Student: What chemical problem does this site pose for a binder?

Tutor: It mixes demands. The patch joins strand residues to a loop, and sets greasy and aromatic side chains beside a negatively charged glutamate and a stretch of exposed backbone. A binder has to cover the grease, answer the charge and satisfy the backbone's polar groups.

Student: The target is a LuxR C-terminal-related transcriptional regulator from Methylicorpusculum, perhaps only one domain of it. The binder is a nanobody, numbered straight along its chain.
Target sequence: MSSSCLNLLLLSYGHDPFEGYDGLQRHDFEIQRYRLTPDFTCGADFSAFNLVGLDGLMPSESILELLQTQQKTETSKFIIFNLQENIQNAVNYLQAGARGILTGKHEQQEVADIFQAVHQGAIYIDNDVAQKLAMRHIKKILEPFDTLSSREFDVFCLIAEDFPITYIANQLTISLKTVFNCQTAIRRKLNVQHNEQFKLIAKNNGLI
Starting nanobody: EVQLVESGGGLVQAGGSLRLSCVASGIDVEESIMAWYRQPPGNERDWVATIIGDKTTYADSVKGRFTVSRDNAKNTLYLQMNSLEPEDTATYYCWDDLRSIWGQGTLVTVSS

The two are predicted to dock like this:
């Protein structure tokens, strides 16, 4: 068993949901655990670790910055745990390089299996998040959203979730002018006059 | 209160060696993510080395010449610098990443 121990770094912002999981320590993983403070800025290099777990309670901008900075080495695989309700964050984290998305409780052996699978190249997403992502995709192809382009639909969802226009432009890698043009197209296609109506439409159609 | 105090800097001839120390108070260095940075004259701070648990990483420019280590009994982080070059001239800083705390720095000057 000399070659199977993986170096795991766990960074928790609140409670560490893996505390006391002996199987993670005894069979598959050498684990370093740290409790983050609000002042954490992630200046360190994590490339010595095969797997890095990041607490989804951290501010999303901090998680994205860390993923983008650390992804350049390609030596570490990143897993987000304690993910809060915001499926756009799950999408953003996956696009930034995260390969695990966990929201709920898992038994000790299940956690070990998930981390091993992610190390081996799998993408793991907890079922509740996976179902929400699938349902969002399904609703995009149904009335009334089937008239929207993919870009327009993404802009619609972010506006309905109350994200600022500058955030939307940055997240979708488009100009502010393009966001405004999308808003105009969305209003026309959904037959509404104001962006404030987007949230109600999203709620009435089960998107939020 | 958390403080990091570096020492061991000075003037050294090219090819020589120095060991820097960073004594911590208010934290345990073994329970933190610790790093060394350096700021050459007139330049930005550059990352040098990181220690997390028993794992260490180094910038390409110092790999093989510098070694970071820790003495938990003395609550002290070390940077062993060998085969020093004039390009290593800088103020060296100890950094606690979890708390975003810098030490005051210690100047290393490497002469030709």
């Amino acid at each position: 068993m000399s070659s199977s121990c993986l170096n795991l770094l766990l960074l928790s912002y609140g409670h560490d949901p893996f505390e006391g999981y002996d199987g993670l320590q005894r069979h598959d993983f050498e684990i370093q655990r740290y409790r983050l403070t609000p002042d954490f800025t992630c200046g360190a290099d994590f490339s010595a670790f095969n797997l890095v777990g990041l607490d989804g309670l951290m501010p999303s901008e901090s998680i994205l910055e860390l993923l983008q900075t650390q992804q350049k080495t390609e030596t570490s695989k990143f897993i987000i745990f304690n993910l809060q309700e915001n499926i756009q964050n799950a999408v953003n984290y996956l696009q930034a390089g995260a390969r695990g998305i966990l929201t709920g409780k898992h038994e000790q052996q299940e956690v070990a299996d998930i981390f091993q699978a992610v190390h081996q190249g799998a993408i793991y997403i907890d079922n509740d998040v996976a179902q929400k992502l699938a349902m969002r995709h399904i609703k995009k192809i149904l009335e009334p959203f089937d008239t929207l382009s993919s870009r327009e639909f993404d802009v619609f969802c972010l506006i309905a979730e109350d994200f600022p226009i500058t955030y939307i432009a940055n997240q979708l890698t488009i100009s502010l002018k393009t966001v405004f043009n999308c808003q105009t197209a969305i209003r026309r296609k959904l037959n509404v006059q104001h962006n404030e109506q987007f949230k109600l439409i999203a709620k009435n159609n089960g998107l939020i | 209160e958390v403080q990091l105090v570096e020492s061991g800097g000075g003037l050294v001839q090219a090819g020589g060696s120095l060991r820097l120390s960073c004594v911590a108070s208010g934290i345990d260095v073994e329970e933190s993510i610790m790093a060394w940075y350096r700021q050459p004259p007139g330049n930005e701070r550059d990352w040098v080395a990181t220690i997390i648990g028993d794992k260490t990483t180094y910038a390409d420019s110092v790999k093989g010449r510098f070694t970071v280590s820790r003495d938990n009994a003395k609550n002290t982080l070390y940077l062993q610098m060998n085969s020093l070059e004039p390009e290593d001239t800088a103020t060296y800083y100890c950094w606690d990443d979890l708390r975003s705390i810098w030490g005051q720095g210690t100047l290393v000057t490497v002469s030709s």

Tutor: One caution: the structures are models, and the outcomes are predictions scored from those models, not measurements. In the starting model, the binder's Ile52 and Lys55 cover the target's strands and the end of its loop, while Asp97, Leu98 and Ser100 work along the rest of the loop. This start is our first reference.

Student: The first design changes CDR1, glutamate 30 to lysine with glutamate 31 to aspartate. Both residues only graze the target's Tyr34. Does it matter?

Tutor: By the model, it is about as likely to bind as the reference, which stays. Lys30 and Asp31 still only graze Tyr34. Reversing one charge probably counts for little where contact is so thin.

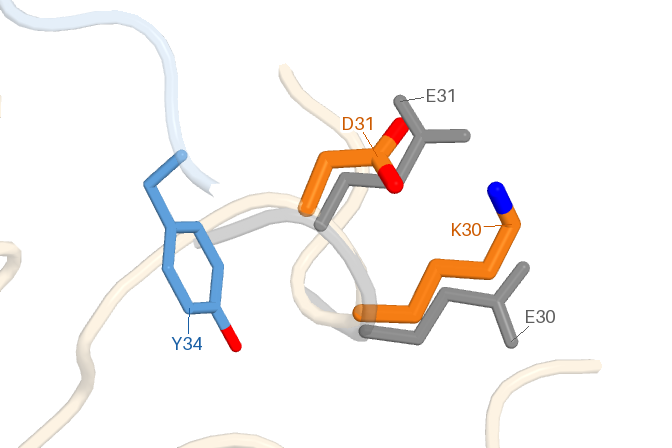
Glutamate 30 to lysine and glutamate 31 to aspartate near the target's Tyr34, with old side chains gray, new ones orange and target residues blue. Dashes in these pictures mark polar contacts in a single prediction; the text counts only contacts that most of the models share.

Student: Next, isoleucine 52 to valine in CDR2. Ile52 packs against the target's Tyr34, Phe46 and Phe49. Is a slightly smaller greasy residue enough?

Tutor: This design is far less likely to bind, by the model, and the reference stands. The prediction no longer settles on a dependable interface. Valine is still greasy but one carbon shorter, so it may fill the space between those rings less well.

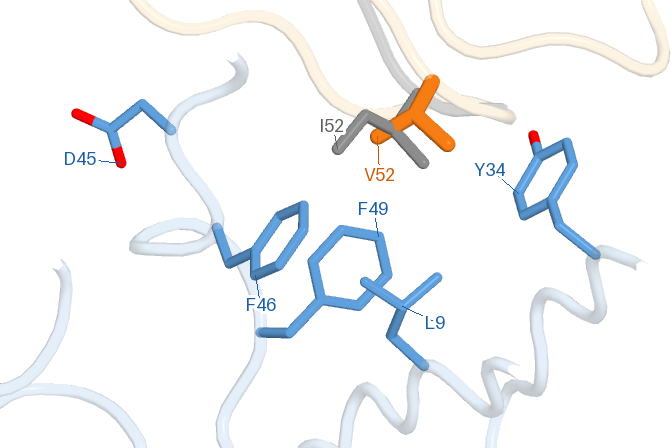
Isoleucine 52 to valine, laid onto the earlier pose, near the target's Leu9, Tyr34, Asp45, Phe46 and Phe49.

Student: What about isoleucine 52 to asparagine, paired with serine 32 to glycine? Ser32, in CDR1, just brushes Tyr34.

Tutor: The pair is predicted to diminish binding severely, so it is dropped. Again no reliable placement emerges. A polar amide is a poor match for aromatic rings, which may be the trouble, though the pair alone cannot divide the blame.

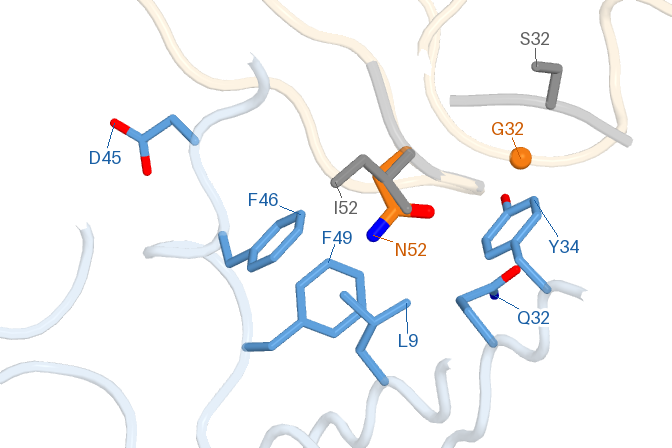
Isoleucine 52 to asparagine and serine 32 to glycine, laid onto the earlier pose, near the target's Gln32, Tyr34, Phe46 and Phe49.

Student: Then isoleucine 52 to methionine, which is greasy but long and unbranched?

Tutor: It underperforms in silico by a wide margin, and the reference is unchanged. The model cannot place this variant with confidence either. Methionine keeps the grease but not the branched shape, so shape seems to matter here as well as polarity.

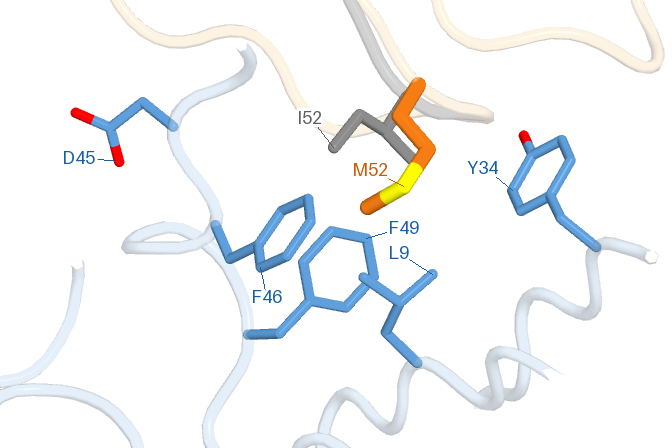
Isoleucine 52 to methionine, laid onto the earlier pose, near the target's Leu9, Tyr34, Phe46 and Phe49.

Student: Now CDR3: aspartate 97 to alanine. The Asp97 side chain hydrogen-bonds to the backbone of the target's Gly43 and Ala44, and packs on Phe40, Cys42 and Gly43.

Tutor: This design outperforms the reference in silico and becomes the new reference. Those side-chain bonds go, while the backbone of Ala97 pairs with the backbone of Thr41. Elsewhere, Thr50 gains a hydrogen bond to the backbone of Asp45, and Ile52 reaches Leu9. Perhaps burying a charge cost more than its bonds repaid.

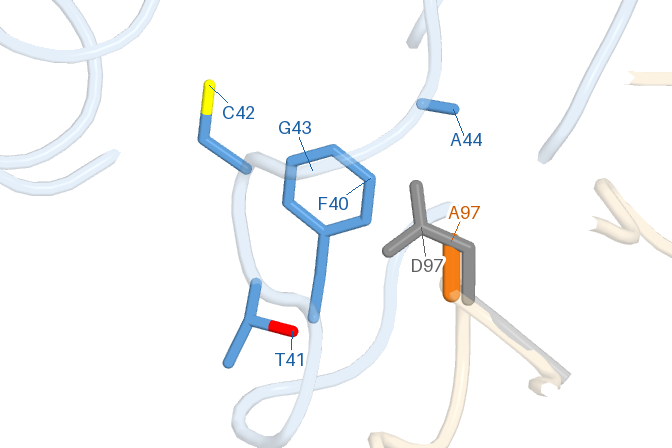
Aspartate 97 to alanine beside the target's Phe40, Thr41, Cys42, Gly43 and Ala44.

Student: With Ala97 kept, consider its neighbor, leucine 98 to phenylalanine. Leu98 packs on Tyr34 and Phe40, and its backbone bonds to Thr37 and Phe40.

Tutor: The substitution is expected to reduce affinity, clearly though not drastically, so Leu98 stays. Phe98 touches Tyr34, Leu36 and Phe40 and keeps the bond to Thr37, but loses the backbone pairing with Phe40. The bulkier ring may disturb that pairing.

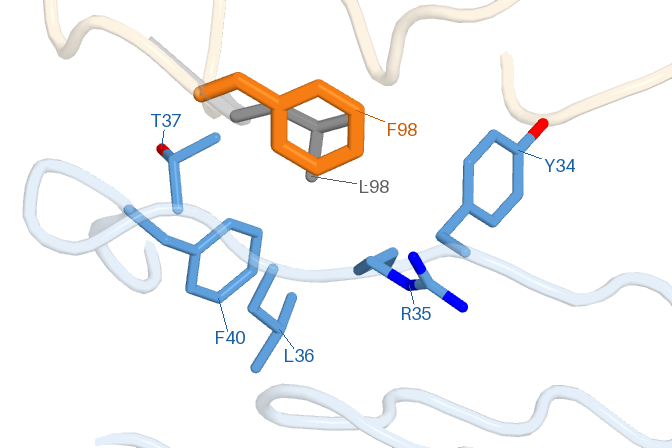
Leucine 98 to phenylalanine near the target's Tyr34, Leu36, Thr37 and Phe40.

Student: Isoleucine 33 to leucine, in CDR1, looks mild. The residue packs on Tyr34, and leucine has the same number of carbons.

Tutor: Even so, it is predicted to diminish binding greatly, and the reference remains. Leu33 still packs on Tyr34, while Ile52 loses its touch on Leu9. The contacts only hint at a reason: moving the branch may upset the fit. They don't account for so large a drop.

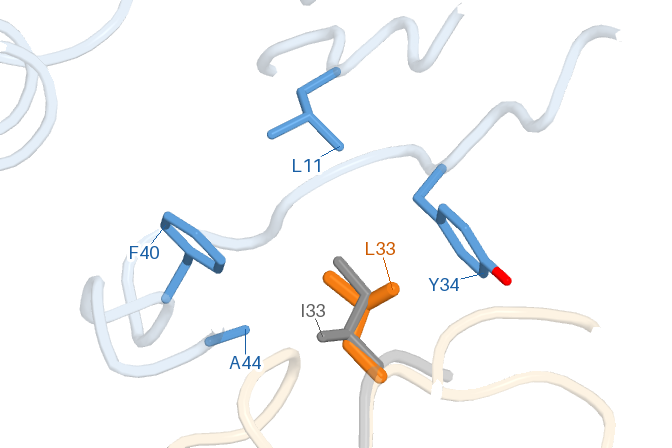
Isoleucine 33 to leucine near the target's Leu11, Tyr34, Phe40 and Ala44.

Student: Next come two substitutions together: threonine 50 to asparagine in CDR2 and arginine 99 to lysine in CDR3. Thr50 packs on Ala44 and bonds to the backbone of Asp45; Arg99 merely skims Thr37 and Asp39.

Tutor: Together they are expected to enhance affinity, and both are carried forward in the new reference. Asn50 keeps the hydrogen bond and now packs on Asp45 as well as Ala44. Lys99 still has only a faint contact, with Asp39. The larger polar side chain at 50 may help, but no variant separates the two.

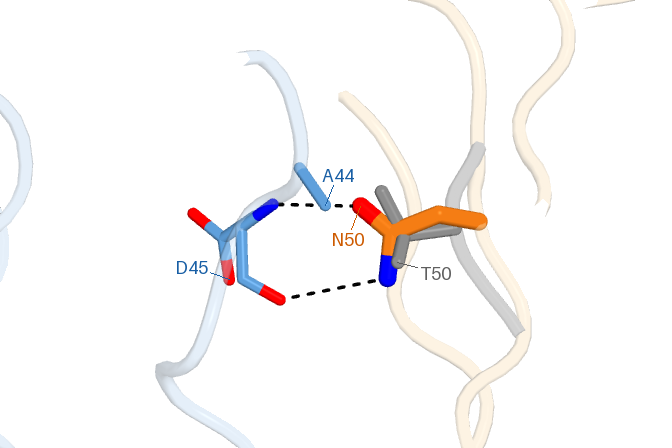
Threonine 50 to asparagine beside the target's Ala44 and Asp45.

Student: Could alanine 97 to leucine add grease against Phe40?

Tutor: It underperforms in silico, and heavily; Ala97 stays. The model finds no trustworthy interface for it. Ala97 sits close enough to pair backbones with Thr41, so a larger side chain may simply lack room.

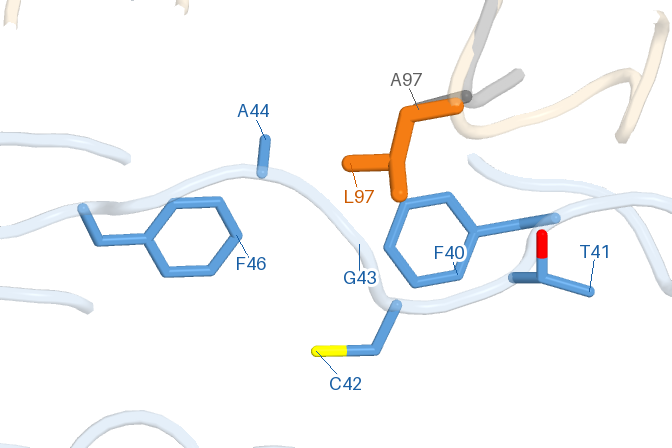
Alanine 97 to leucine, laid onto the earlier pose, near the target's Phe40, Thr41, Cys42, Gly43 and Ala44.

Student: Another pair: isoleucine 33 to threonine, and lysine 55 to arginine in CDR2. Lys55 forms a salt bridge with the target's Glu30 and packs on Asn7, Ala48 and Phe49.

Tutor: The model rates this design far less likely to bind, so neither change is kept. Its placement is uncertain. Arginine preserves the positive charge but is bulkier, and threonine is less greasy against Tyr34. Either could hurt, and the pair doesn't show which does.

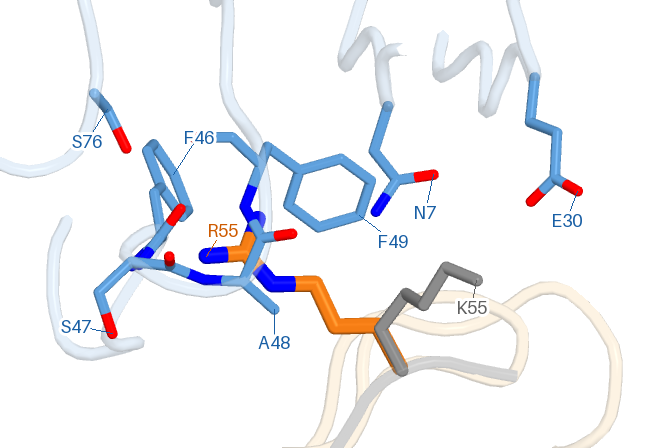
Lysine 55 to arginine, laid onto the earlier pose, near the target's Asn7, Glu30, Ala48 and Phe49.

Student: How about aspartate 54 to asparagine in CDR2 with leucine 98 to isoleucine? Asp54 lies near Gln32, and near the like-charged Glu30 in the starting model.

Tutor: No real difference is predicted, and the reference holds. Asn54 gains a hydrogen bond to Glu30, as removing a like charge might allow. Ile98 packs on Leu36 and Thr37 rather than Phe40, but keeps the backbone pairing with Phe40. Any gain and loss may cancel; the pair can't say.

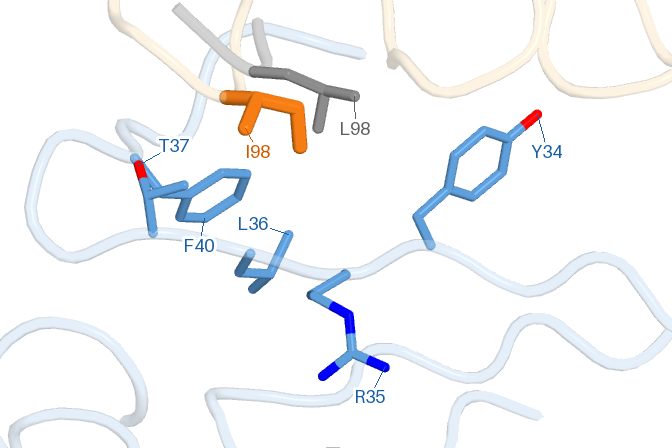
Leucine 98 to isoleucine near the target's Tyr34, Leu36, Thr37 and Phe40.

Student: Back to position 52, with isoleucine to leucine. Same size, different branching?

Tutor: Binding is predicted to diminish sharply, so Ile52 remains. Once more the model offers no firm pose. Since size and greasiness are nearly unchanged, the position of the branch is the likeliest culprit.

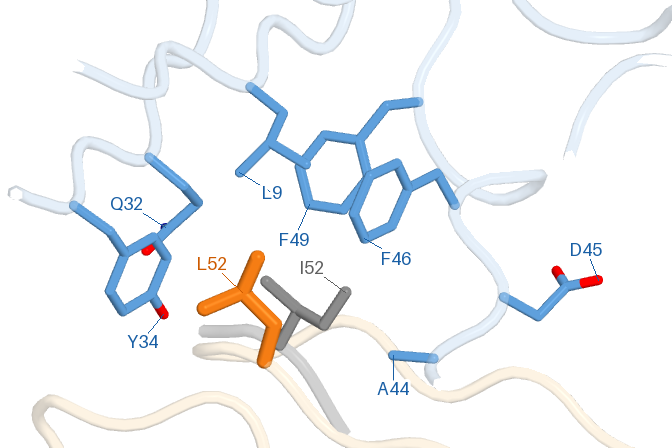
Isoleucine 52 to leucine, laid onto the earlier pose, near the target's Leu9, Tyr34, Phe46 and Phe49.

Student: And isoleucine 52 to arginine, which might reach an acid?

Tutor: It is far less likely to bind, by the model, and is set aside. No credible interface forms, so no new salt bridge can be claimed. A long, charged side chain probably suits this greasy spot badly.

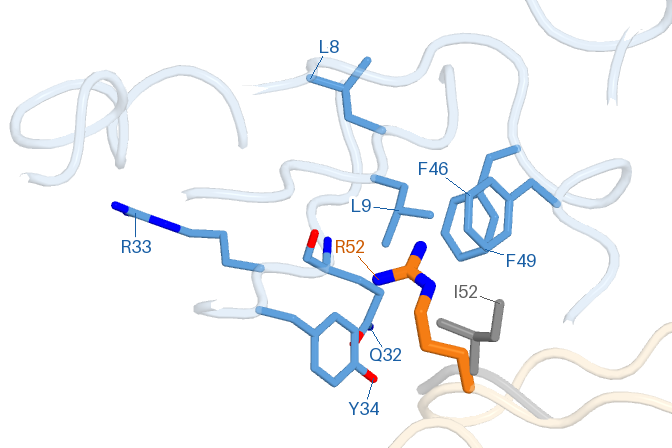
Isoleucine 52 to arginine, laid onto the earlier pose, near the target's Leu9, Gln32, Tyr34, Phe46 and Phe49.

Student: Lysine 55 to leucine keeps some grease for Phe49 but drops the charge. Is that a fair trade?

Tutor: Not in the prediction: it is expected to reduce affinity a great deal, and Lys55 stays. The modelled interface loses its certainty. Leucine cannot form the salt bridge with Glu30, which may leave that acid unanswered.

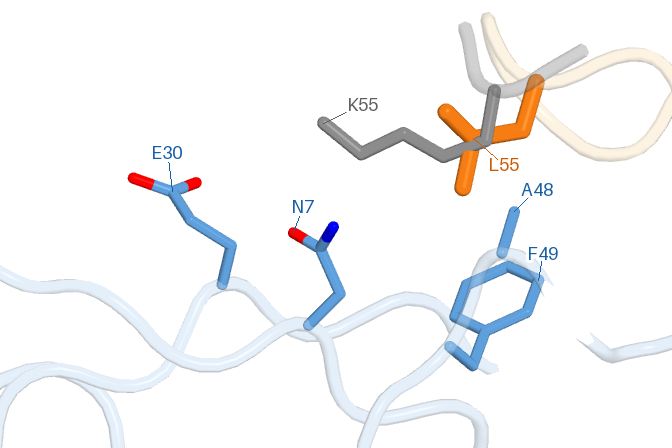
Lysine 55 to leucine near the target's Asn7, Glu30, Ala48 and Phe49.

Student: Glycine 53 to glutamine, in CDR2? Gly53 uses its backbone to hydrogen-bond to Tyr34.

Tutor: This one underperforms in silico by a large amount, leaving the reference in place. The binder adopts a different pose, in which Gln53 has no lasting contact with the target. A side chain may not fit where glycine has none.

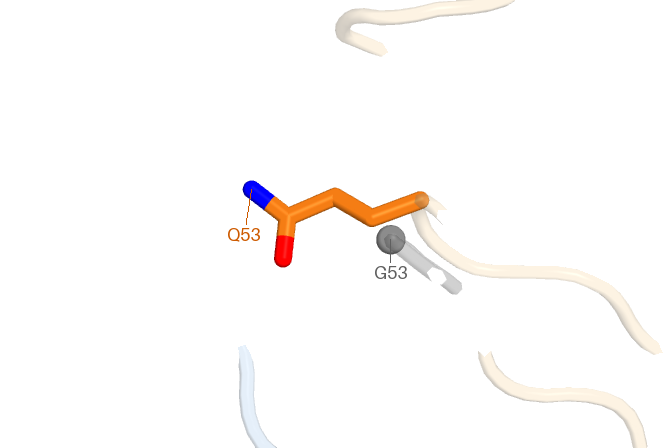
Glycine 53 to glutamine, with the old binder laid onto the new pose and no target residue close enough to draw.

Student: In CDR1, glutamate 31 to glutamine removes a charge beside Tyr34. Does that register?

Tutor: Hardly: predicted binding is level with the reference, which is kept. Gln31 grazes Tyr34 just as Glu31 does, so the charge seems to do little here.

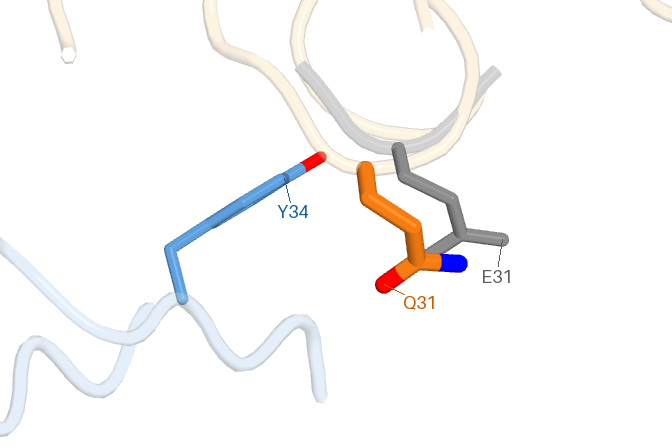
Glutamate 31 to glutamine near the target's Tyr34.

Student: Now alanine 97 to phenylalanine, together with lysine 99 to asparagine. Could a ring at 97 stack against the loop?

Tutor: The pair is predicted to diminish binding strongly, and is not adopted. Phe97 packs on Leu36 and Cys42 but gives up Phe40 and the backbone pairing with Thr41, and Asn50 and Trp95 lose Ala44. Bulk at 97 is a plausible cause. Asn99 still makes only slight contact, though its share isn't isolated.

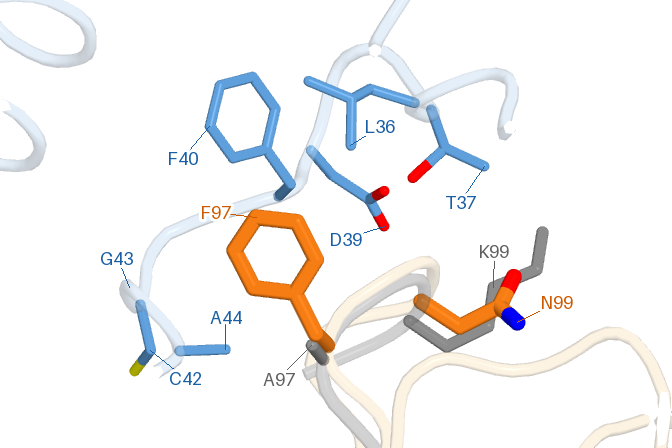
Alanine 97 to phenylalanine and lysine 99 to asparagine near the target's Leu36, Asp39, Phe40, Cys42 and Ala44.

Student: And asparagine 50 to alanine with glycine 53 to alanine?

Tutor: Far less likely to bind, by the model, so both are refused. Ala50 loses the hydrogen bond to the backbone of Asp45 and barely meets Ala44. Ala53 keeps its backbone bond to Tyr34 and adds packing on Gln32. The lost polar contact at 50 may matter most, but the two changes came together.

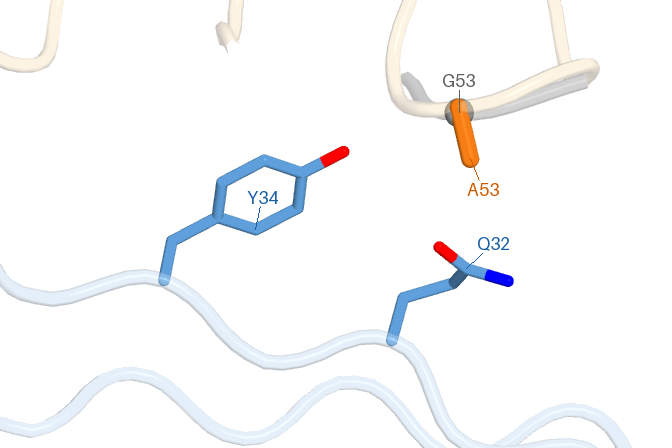
Glycine 53 to alanine near the target's Gln32 and Tyr34.

Student: Which design is the overall best, then?

Tutor: The reference carrying aspartate 97 to alanine, threonine 50 to asparagine and arginine 99 to lysine. It far outperforms the start in silico, with a confidently modelled interface.
Best design: EVQLVESGGGLVQAGGSLRLSCVASGIDVEESIMAWYRQPPGNERDWVANIIGDKTTYADSVKGRFTVSRDNAKNTLYLQMNSLEPEDTATYYCWDALKSIWGQGTLVTVSS

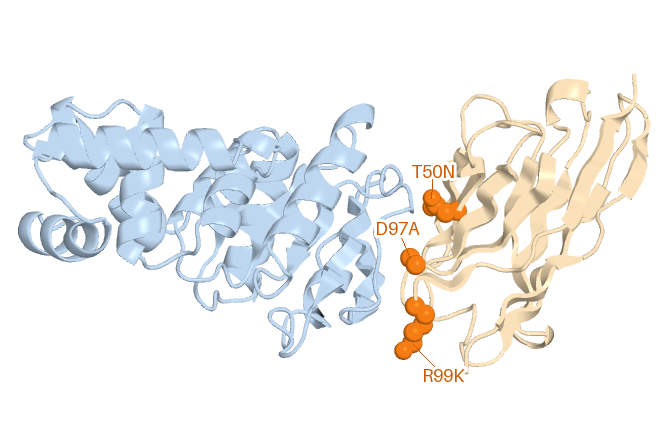
The whole final complex, with the target pale blue, the binder pale orange and the side chains that differ from the start as orange spheres.

Student: What does this target want from a binder?

Tutor: The predictions favor isoleucine at 52, against Tyr34, Phe46 and Phe49; smaller, straighter, differently branched, polar and charged replacements all fare far worse. They favor isoleucine at 33 too, facing Tyr34. Position 55 wants a positive charge for Glu30 and seems best served by lysine, though arginine was only tried alongside another change.

At 97, small and uncharged is favored: alanine beats aspartate, while leucine, and phenylalanine in a pair, do badly. At 50, a side chain that hydrogen-bonds to the backbone of Asp45 looks useful, and asparagine is the best candidate, though never tested alone. Glycine at 53 is best left bare. At 98, leucine is safer than phenylalanine, and isoleucine seems tolerable.

Positions 30 and 31 barely touch the target and look free to vary. Above all, avoid bulk at 97 and 53, and anything but isoleucine at 52.